Designing a minibinder against a hemerythrin domain-containing protein

The target was a hemerythrin domain-containing protein from unclassified Gemmatimonadota.

Target sequence: MKRHRKAPPKGRGVPRISEQHQELRHALELIDATEDLTRLVPLLQGLRGDLAAHFADEEGEDGLAQAVGPAAPHHLRRLEALLAEHAQLLASLDDVIERGDALLDGSVKQVVDDARALTRRLARHEAAETALLTDAVYSDIGGG

Starting binder sequence: MREFFRSLAVVAADMSPKEAYNMLDMLEKRGGGSPRYRRTISAAKRAAKKGDKSAVIRILEKAA

Structure prediction before any mutation:
Amino acid sequence: MKRHRKAPPKGRGVPRISEQHQELRHALELIDATEDLTRLVPLLQGLRGDLAAHFADEEGEDGLAQAVGPAAPHHLRRLEALLAEHAQLLASLDDVIERGDALLDGSVKQVVDDARALTRRLARHEAAETALLTDAVYSDIGGG
Amino acid sequence: MREFFRSLAVVAADMSPKEAYNMLDMLEKRGGGSPRYRRTISAAKRAAKKGDKSAVIRILEKAA
């Protein structure tokens, strides 16, 4: 019966990295489903931190090189290409976050602020009309 | 996933309990991840189902 645990392979970090991939996939799916920029930017910021930590784990001593090199050395070029992509992915993510922040601080915030200023102006205008009508109607009581 | 949990707490603060529940249910349905990750999402989802948004935020922040 093959119920006894075998000695773990040299890829000690593989279970942790695999769990991280699963968790990151969840984050990516949520981000893909997020339409609201005010929610999207914070989610991307959280992703950025966790992705950087995940890439560091993959690049480190118990990472992908240790798992791949001993077991499948013919895949080393593929591994190198993937690891080289990490910096590019983080830079792209930083660019998206920066552009999102700028939009929230600029165009979106400006539109929201302008709309609030307009609603206050409209409310004051309506109140002034009501006051004028009240004054005109009740001041014309005549005998009074 | 510490940063992610912080971000979930931030976005949940501006959601209704129903919106927060739907978000957490989506995350839970995939399965996988560490036991700590799964327990955190499941606990936050249960709090959202009860309408207890403060508990949702607290659970996510504690796990961050």
């Amino acid at each position: 019966m093959k119920r006894h645990r075998k000695a773990p392979p040299k890829g000690r970090g593989v279970p942790r990295i695999s769990e991280q991939h699963q968790e990151l996939r969840h984050a990516l799916e949520l981000i893909d489903a997020t339409e609201d920029l005010t929610r999207l930017v914070p989610l991307l910021q959280g992703l950025r931190g966790d992705l950087a930590a995940h890439f560091a784990d993959e690049e480190g001593e118990d990472g992908l090189a240790q798992a791949v090199g001993p077991a499948a050395p013919h895949h080393l070029r593929r591994l190198e290409a993937l690891l080289a992509e990490h910096a590019q992915l983080l830079a792209s993510l930083d660019d998206v976050i920066e552009r999102g922040d700028a939009l929230l601080d600029g165009s979106v915030k400006q539109v929201v602020d302008d709309a609030r200023a307009l609603t206050r102006r409209l409310a004051r205008h309506e109140a002034a009309e009501t006051a004028l009508l009240t004054d005109a109607v009740y001041s014309d009581i005549g005998g009074g | 996933m510490r940063e992610f949990f912080r971000s979930l707490a931030v976005v949940a603060a501006d959601m209704s309990p129903k919106e927060a529940y739907n978000m957490l249910d989506m995350l839970e349905k995939r399965g996988g991840g560490s036991p700590r990750y799964r327990r955190t999402i499941s606990a936050a989802k249960r709090a959202a189902k009860k309408g207890d948004k403060s508990a949702v935020i607290r659970i996510l922040e504690k796990a961050a």

All structures and outcomes here were computational predictions, and none was checked by experiment.

1. Variant L27G was predicted to behave as a severely compromised binder, so the starting design remained the running best. L27, in the binder's second helix, had rested against target H26 and L30. Glycine kept the backbone hydrogen bond to H26 but had no side chain to cover either residue. The lost nonpolar contact probably mattered, and glycine may also have loosened the helix.

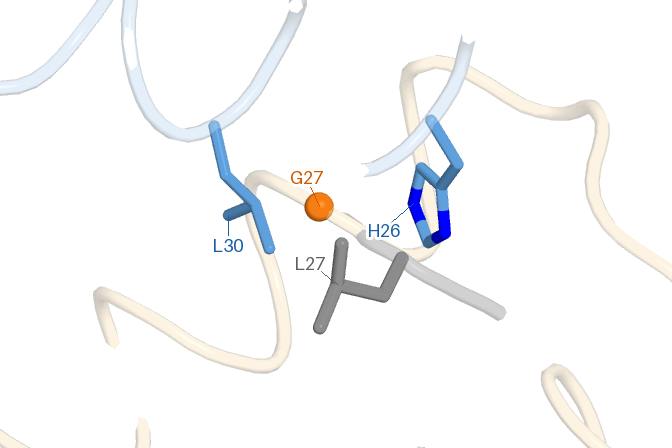
L27G is shown beside target H26 and L30, with the old side chain in gray, the new residue in orange and target residues in blue. In every panel, a dashed line is a polar contact in that particular model; the discussion ignores those that don't recur across predictions.

2. Benchmarked against the running best, the Y37I design ranked far lower for predicted binding. Y37, in the binder's third helix, had lain against target E23 and H26 and hydrogen-bonded to the histidine. Isoleucine offered neither a flat ring nor a hydroxyl, a plausible cause, but the variant could not be placed reliably on the target, so its contacts were unknown.

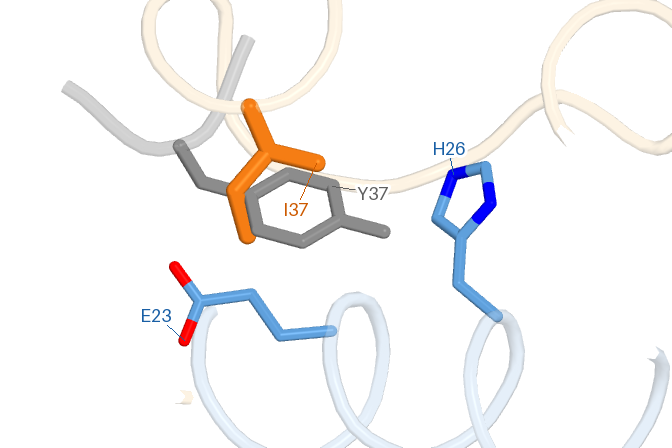
Y37I is shown with target E23 and H26.

3. Following F4H, the modelled complex was much less stable. F4, in the binder's first helix, had covered target A27 and L30. Histidine retained A27 and the backbone hydrogen bond to target D50 but lost L30, and binder S7 lost its hydrogen bonds to the target backbone. A smaller, more polar ring appeared to suit this nonpolar patch poorly.

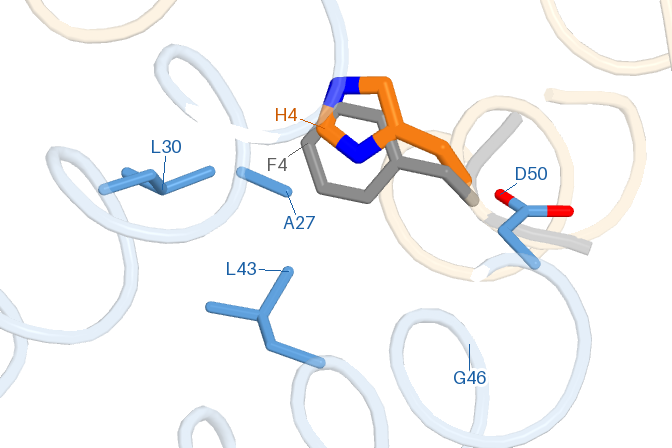
F4H is shown among target A27, L30, L43, G46 and D50.

4. Predicted binding strength for the M1R variant was lower than for the running best. The binder's N-terminal methionine had sat against target E23 and D50. Although both are acidic, arginine only grazed D50, and binder L27 lost its backbone hydrogen bond to target H26 and its contact with target L30. Opposite charge alone apparently could not replace the fit of methionine.

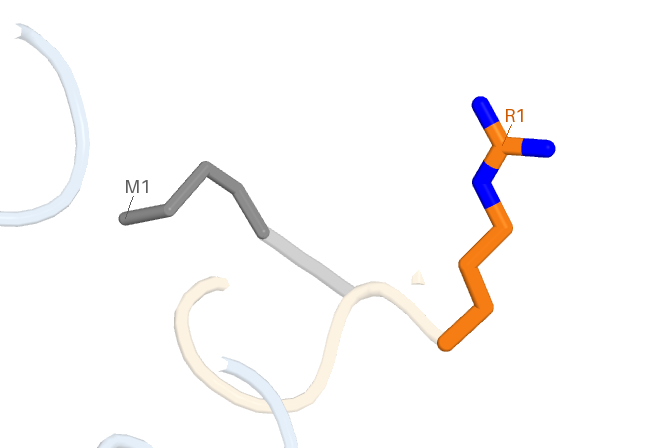
M1R is shown with the old binder laid onto the new pose and no target residue near enough to draw.

5. Variant G31P was predicted to behave as an improved binder and became the running best. In the loop after the binder's second helix, proline kept glycine's backbone hydrogen bond to target H26. Neighbouring binder R30 gained its own backbone hydrogen bond to H26 while giving up some contact with target E29. Proline restricts backbone motion, so it may have held the loop in a shape suited to the target.

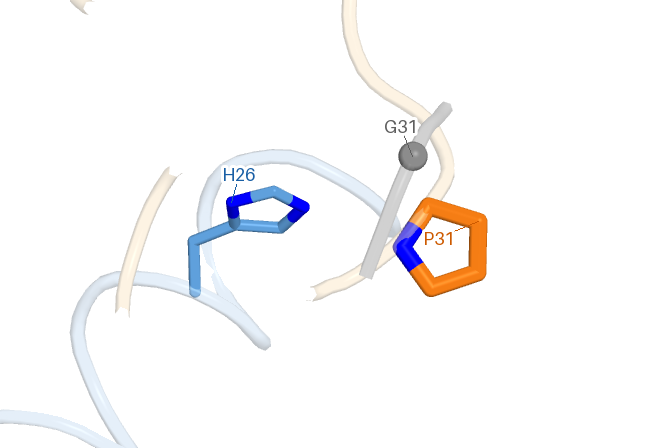
G31P is shown next to target H26.

6. Benchmarked against the running best, which now carried G31P, the V11A design ranked far lower for computed binding. From the binder's first helix, V11 had nestled among target R39, P42 and L43. Alanine made no lasting contact, and binder S7 lost its hydrogen bonds to the target backbone. The branched valine was probably needed to fill a space that a methyl group could not span.

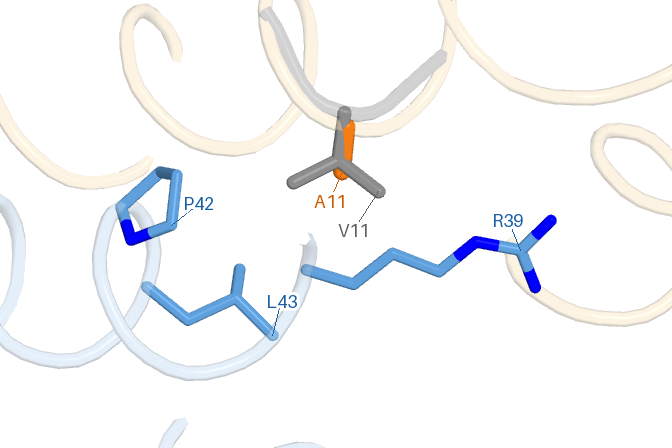
V11A is shown with target R39, P42 and L43.

7. Following S7R, the complex was predicted to be less stable. S7, in the binder's first helix, had touched target L43 and hydrogen-bonded to the backbone of target P42 and G46. Arginine instead lay along target P42, Q45 and G46 and hydrogen-bonded to Q45, while binder V10 lost contact with P42. A small residue seemed to fit better where the helices approached so closely.

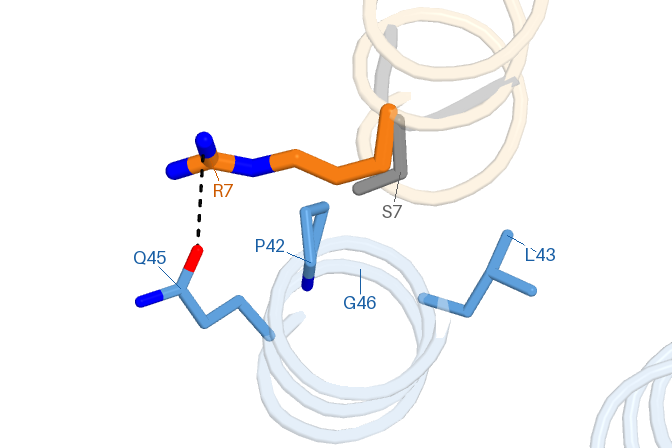
S7R is shown against target P42, L43, Q45 and G46.

8. Computed binding strength for the L27F variant was lower than for the running best. Phenylalanine still met target H26 and L30, but the backbone hydrogen bond to H26 disappeared, and binder M26 lost target E29 and A33. Gains elsewhere, including a salt bridge from binder D14 to target R39, did not compensate. The larger ring may have shifted the way the second helix sat on the target.

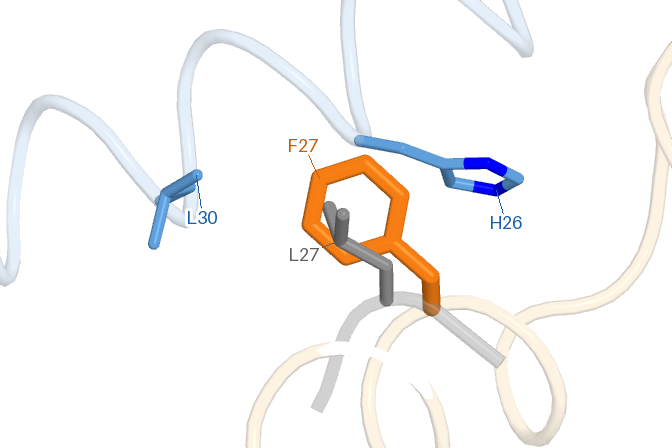
L27F is shown beside target H26 and L30.

9. Variant F4N was predicted to behave as a much poorer binder. No dependable bound arrangement emerged, so the contacts of asparagine could not be read. Being small and polar, it was unlikely to replace phenylalanine over target A27 and L30. Together with F4H, this suggested that the position needed a large hydrophobic surface.

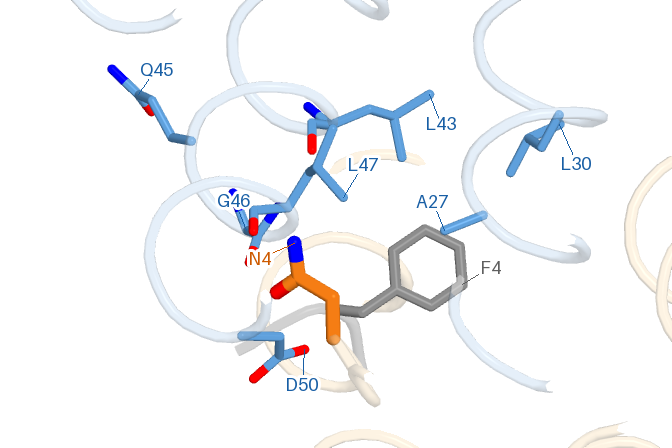
F4N is laid onto the earlier design's pose, among target residues including A27, L30, L43 and D50.

10. Benchmarked against the running best, the E19H design ranked far lower for predicted binding. Binder E19, in the second helix, had formed a salt bridge with target R39. Histidine, which cannot supply that negative charge, found no steady partner. Binder M1, V10 and L27 also lost interactions, suggesting that the charge pair had helped to position the wider interface.

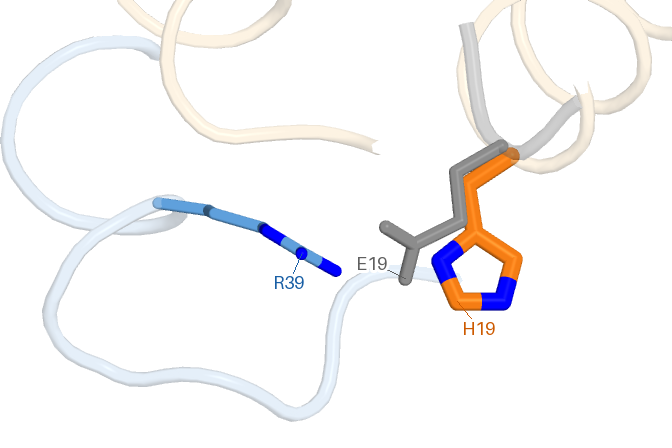
E19H is shown with target R39.

11. Following M1L, the modelled complex was about equally stable, and the change was not kept. Leucine contacted target E23 and D50 as methionine had, so a nonpolar chain of similar size seemed sufficient. Binder S7 lost its hydrogen bonds to the target backbone at no evident cost, a reason not to blame that loss alone for the F4H and V11A outcomes.

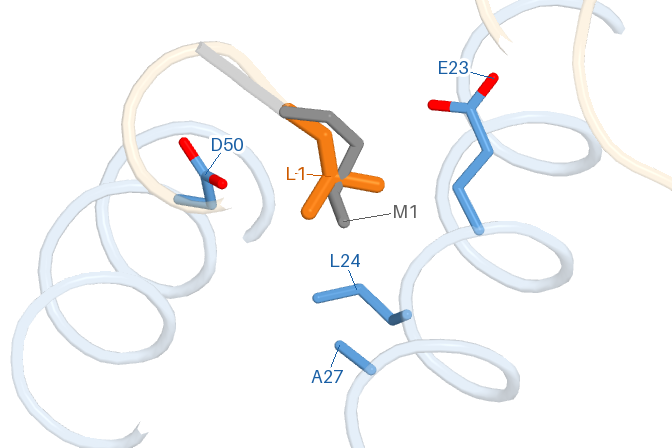
M1L is shown among target E23, L24, A27 and D50.

12. Predicted binding strength for the D14K variant was roughly level with the running best, which stayed as it was. D14, at the end of the binder's first helix, had only brushed target R39, and lysine made similarly faint contact with target T38 and R39. Reversing the charge probably mattered little because this position lay at the rim of the interface.

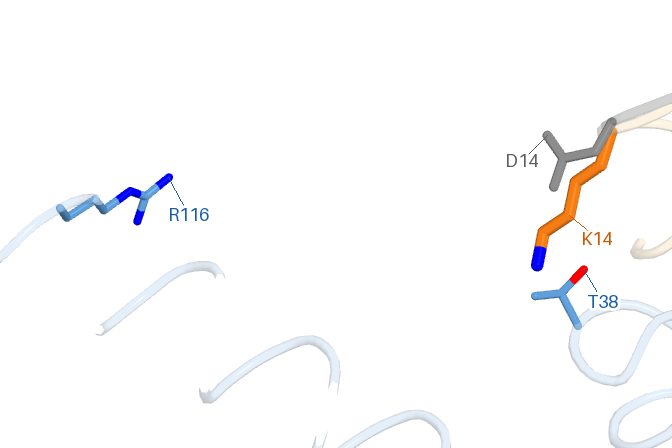
D14K is shown with target T38 and R116.

13. Variant E3N was predicted to behave as an improved binder, making G31P+E3N the running best. Near the start of the binder's first helix, asparagine preserved glutamate's contacts with target G46, G49 and D50, including the backbone hydrogen bond to D50, and added a side-chain hydrogen bond to that aspartate. The gain plausibly came from replacing a negative charge beside an acid with a neutral amide able to donate a hydrogen bond.

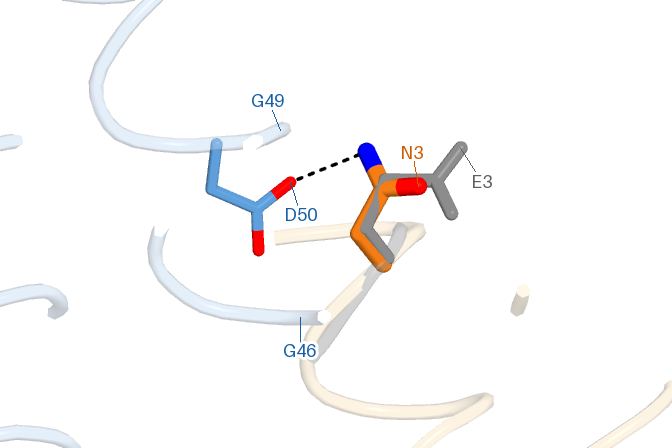
E3N is shown against target G46, G49 and D50.

14. Benchmarked against this new running best, the M1Y design ranked far lower for computed binding. Tyrosine kept target E23 and D50 and also reached target Q20 and L24, while binder S34 lost contact with target E19. These contacts did not readily explain so large a drop. The rigid ring may have been harder to accommodate than methionine or leucine.

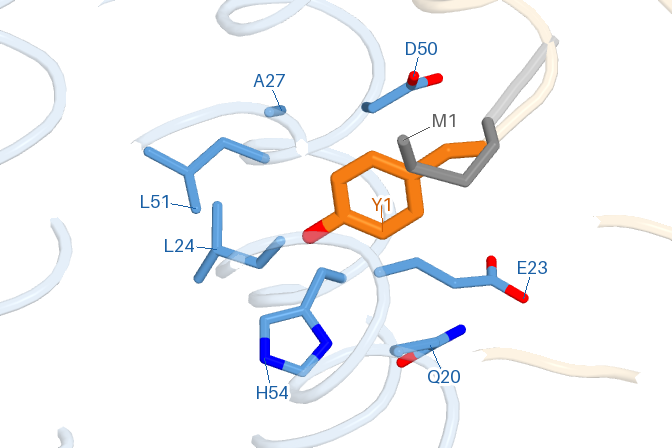
M1Y is shown among target residues including Q20, E23, L24 and D50.

15. Following L27Y, the complex was predicted to be much less stable. Tyrosine kept target L30 and hydrogen-bonded to target T34, but left target H26 altogether. Binder E19 lost its salt bridge to target R39, and binder M23 lost target L30. With glycine and phenylalanine also unfavorable, position 27 appeared to call for the intermediate size and aliphatic shape of leucine.

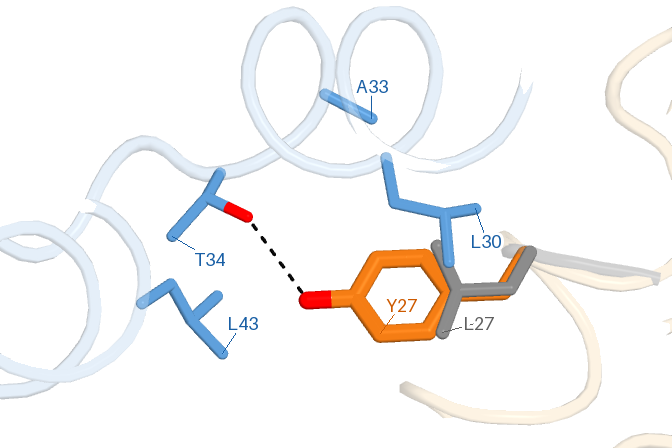
L27Y is shown with target L30, A33, T34 and L43, the old binder laid onto the new pose.

16. Expected binding strength for the V10I variant was about level with the running best, and valine stayed. At this position in the binder's first helix, both side chains rested on target P42. The extra carbon of isoleucine reached no new partner, which probably explained why the added hydrophobic bulk brought no benefit.

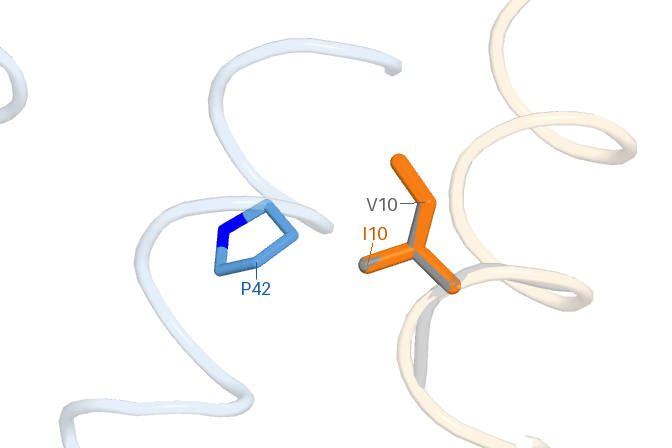
V10I is shown next to target P42.

17. Variant F4W was predicted to behave much like the running best and was not carried forward. Tryptophan retained target A27 and L30 and the backbone hydrogen bond to target D50, and extended to target I31 and L43, while binder S34 lost target E19. Unlike histidine and asparagine, it seemed to supply the hydrophobic surface this patch needed, although its longer reach gave no net advantage.

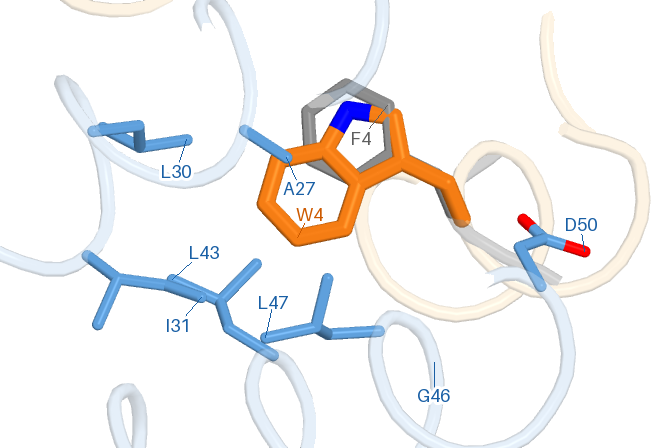
F4W is shown among target residues including A27, L30, I31, L43 and D50.

18. Benchmarked against the running best, the M15Q design ranked about equally for predicted binding, so methionine remained. M15, in the loop between the binder's first and second helices, had leaned on target R39, which glutamine only skimmed. Binder D14 gained a salt bridge to R39 but also approached the like-charged target D36. Either these effects offset one another or the methionine contact had contributed little.

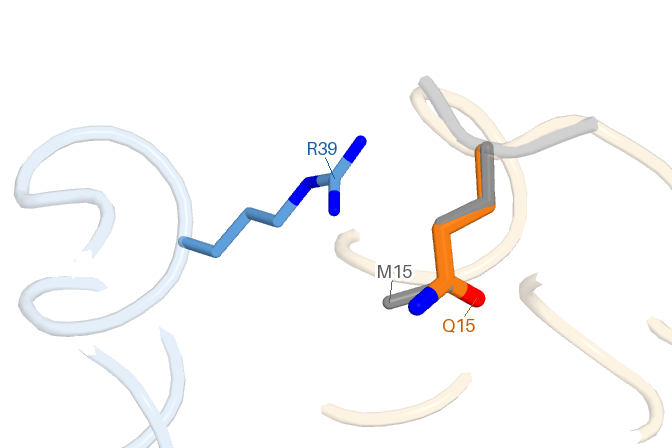
M15Q is shown beside target R39.

19. Following E19A, the modelled complex was less stable. Alanine lost the salt bridge to target R39 and made no persistent contact of its own. A new salt bridge between binder D14 and target R116 did not make up the difference. As with histidine, the simplest reading was that binder position 19 needed its negative charge opposite R39.

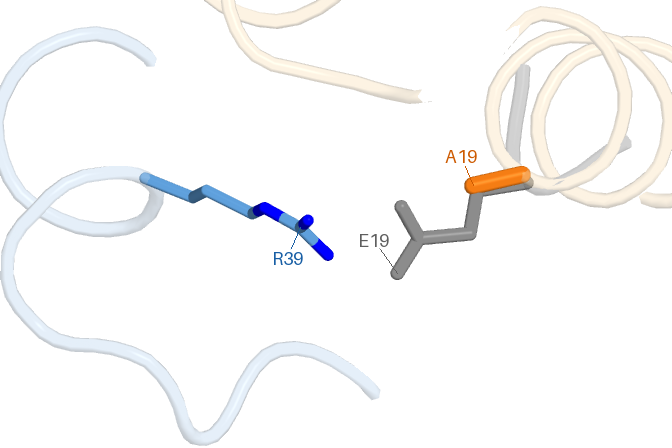
E19A is shown with target R39.

The best design overall was G31P+E3N. It ranked far above the starting design for predicted binding, and its interface was modelled with confidence.

Final binder sequence: MRNFFRSLAVVAADMSPKEAYNMLDMLEKRPGGSPRYRRTISAAKRAAKKGDKSAVIRILEKAA

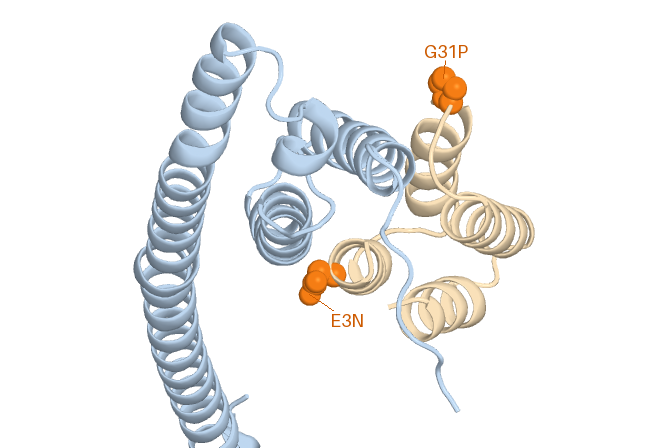
The whole final complex is shown with the target in pale blue, the binder in pale orange and the side chains changed by G31P+E3N as orange spheres.

The predictions favored a binder that covered the nonpolar surface of the target helices with closely fitting side chains. That meant a large hydrophobic aromatic, phenylalanine or tryptophan, at binder position 4 over target A27 and L30, valine at 11 against target R39 and L43, and leucine at 27 against target H26 and L30. Around these, they favored a neutral hydrogen-bond donor at binder position 3 for target D50, a small serine at 7 near the target backbone, glutamate at 19 for target R39, and tyrosine at 37 for target E23 and H26. Proline was preferred to glycine at binder position 31, and either methionine or leucine served at 1. Binder positions 10, 14 and 15 each tolerated the one change tried.

On the binder, the predictions disfavored smaller polar residues at 4, trimming 11 or 27, aromatic rings at 1 or 27, arginine at 1 or 7, isoleucine at 37 and loss of the acid at 19. Reaching more target residues was not in itself rewarded: both favorable changes kept their position's existing contacts and came with an added hydrogen bond to a target residue already engaged.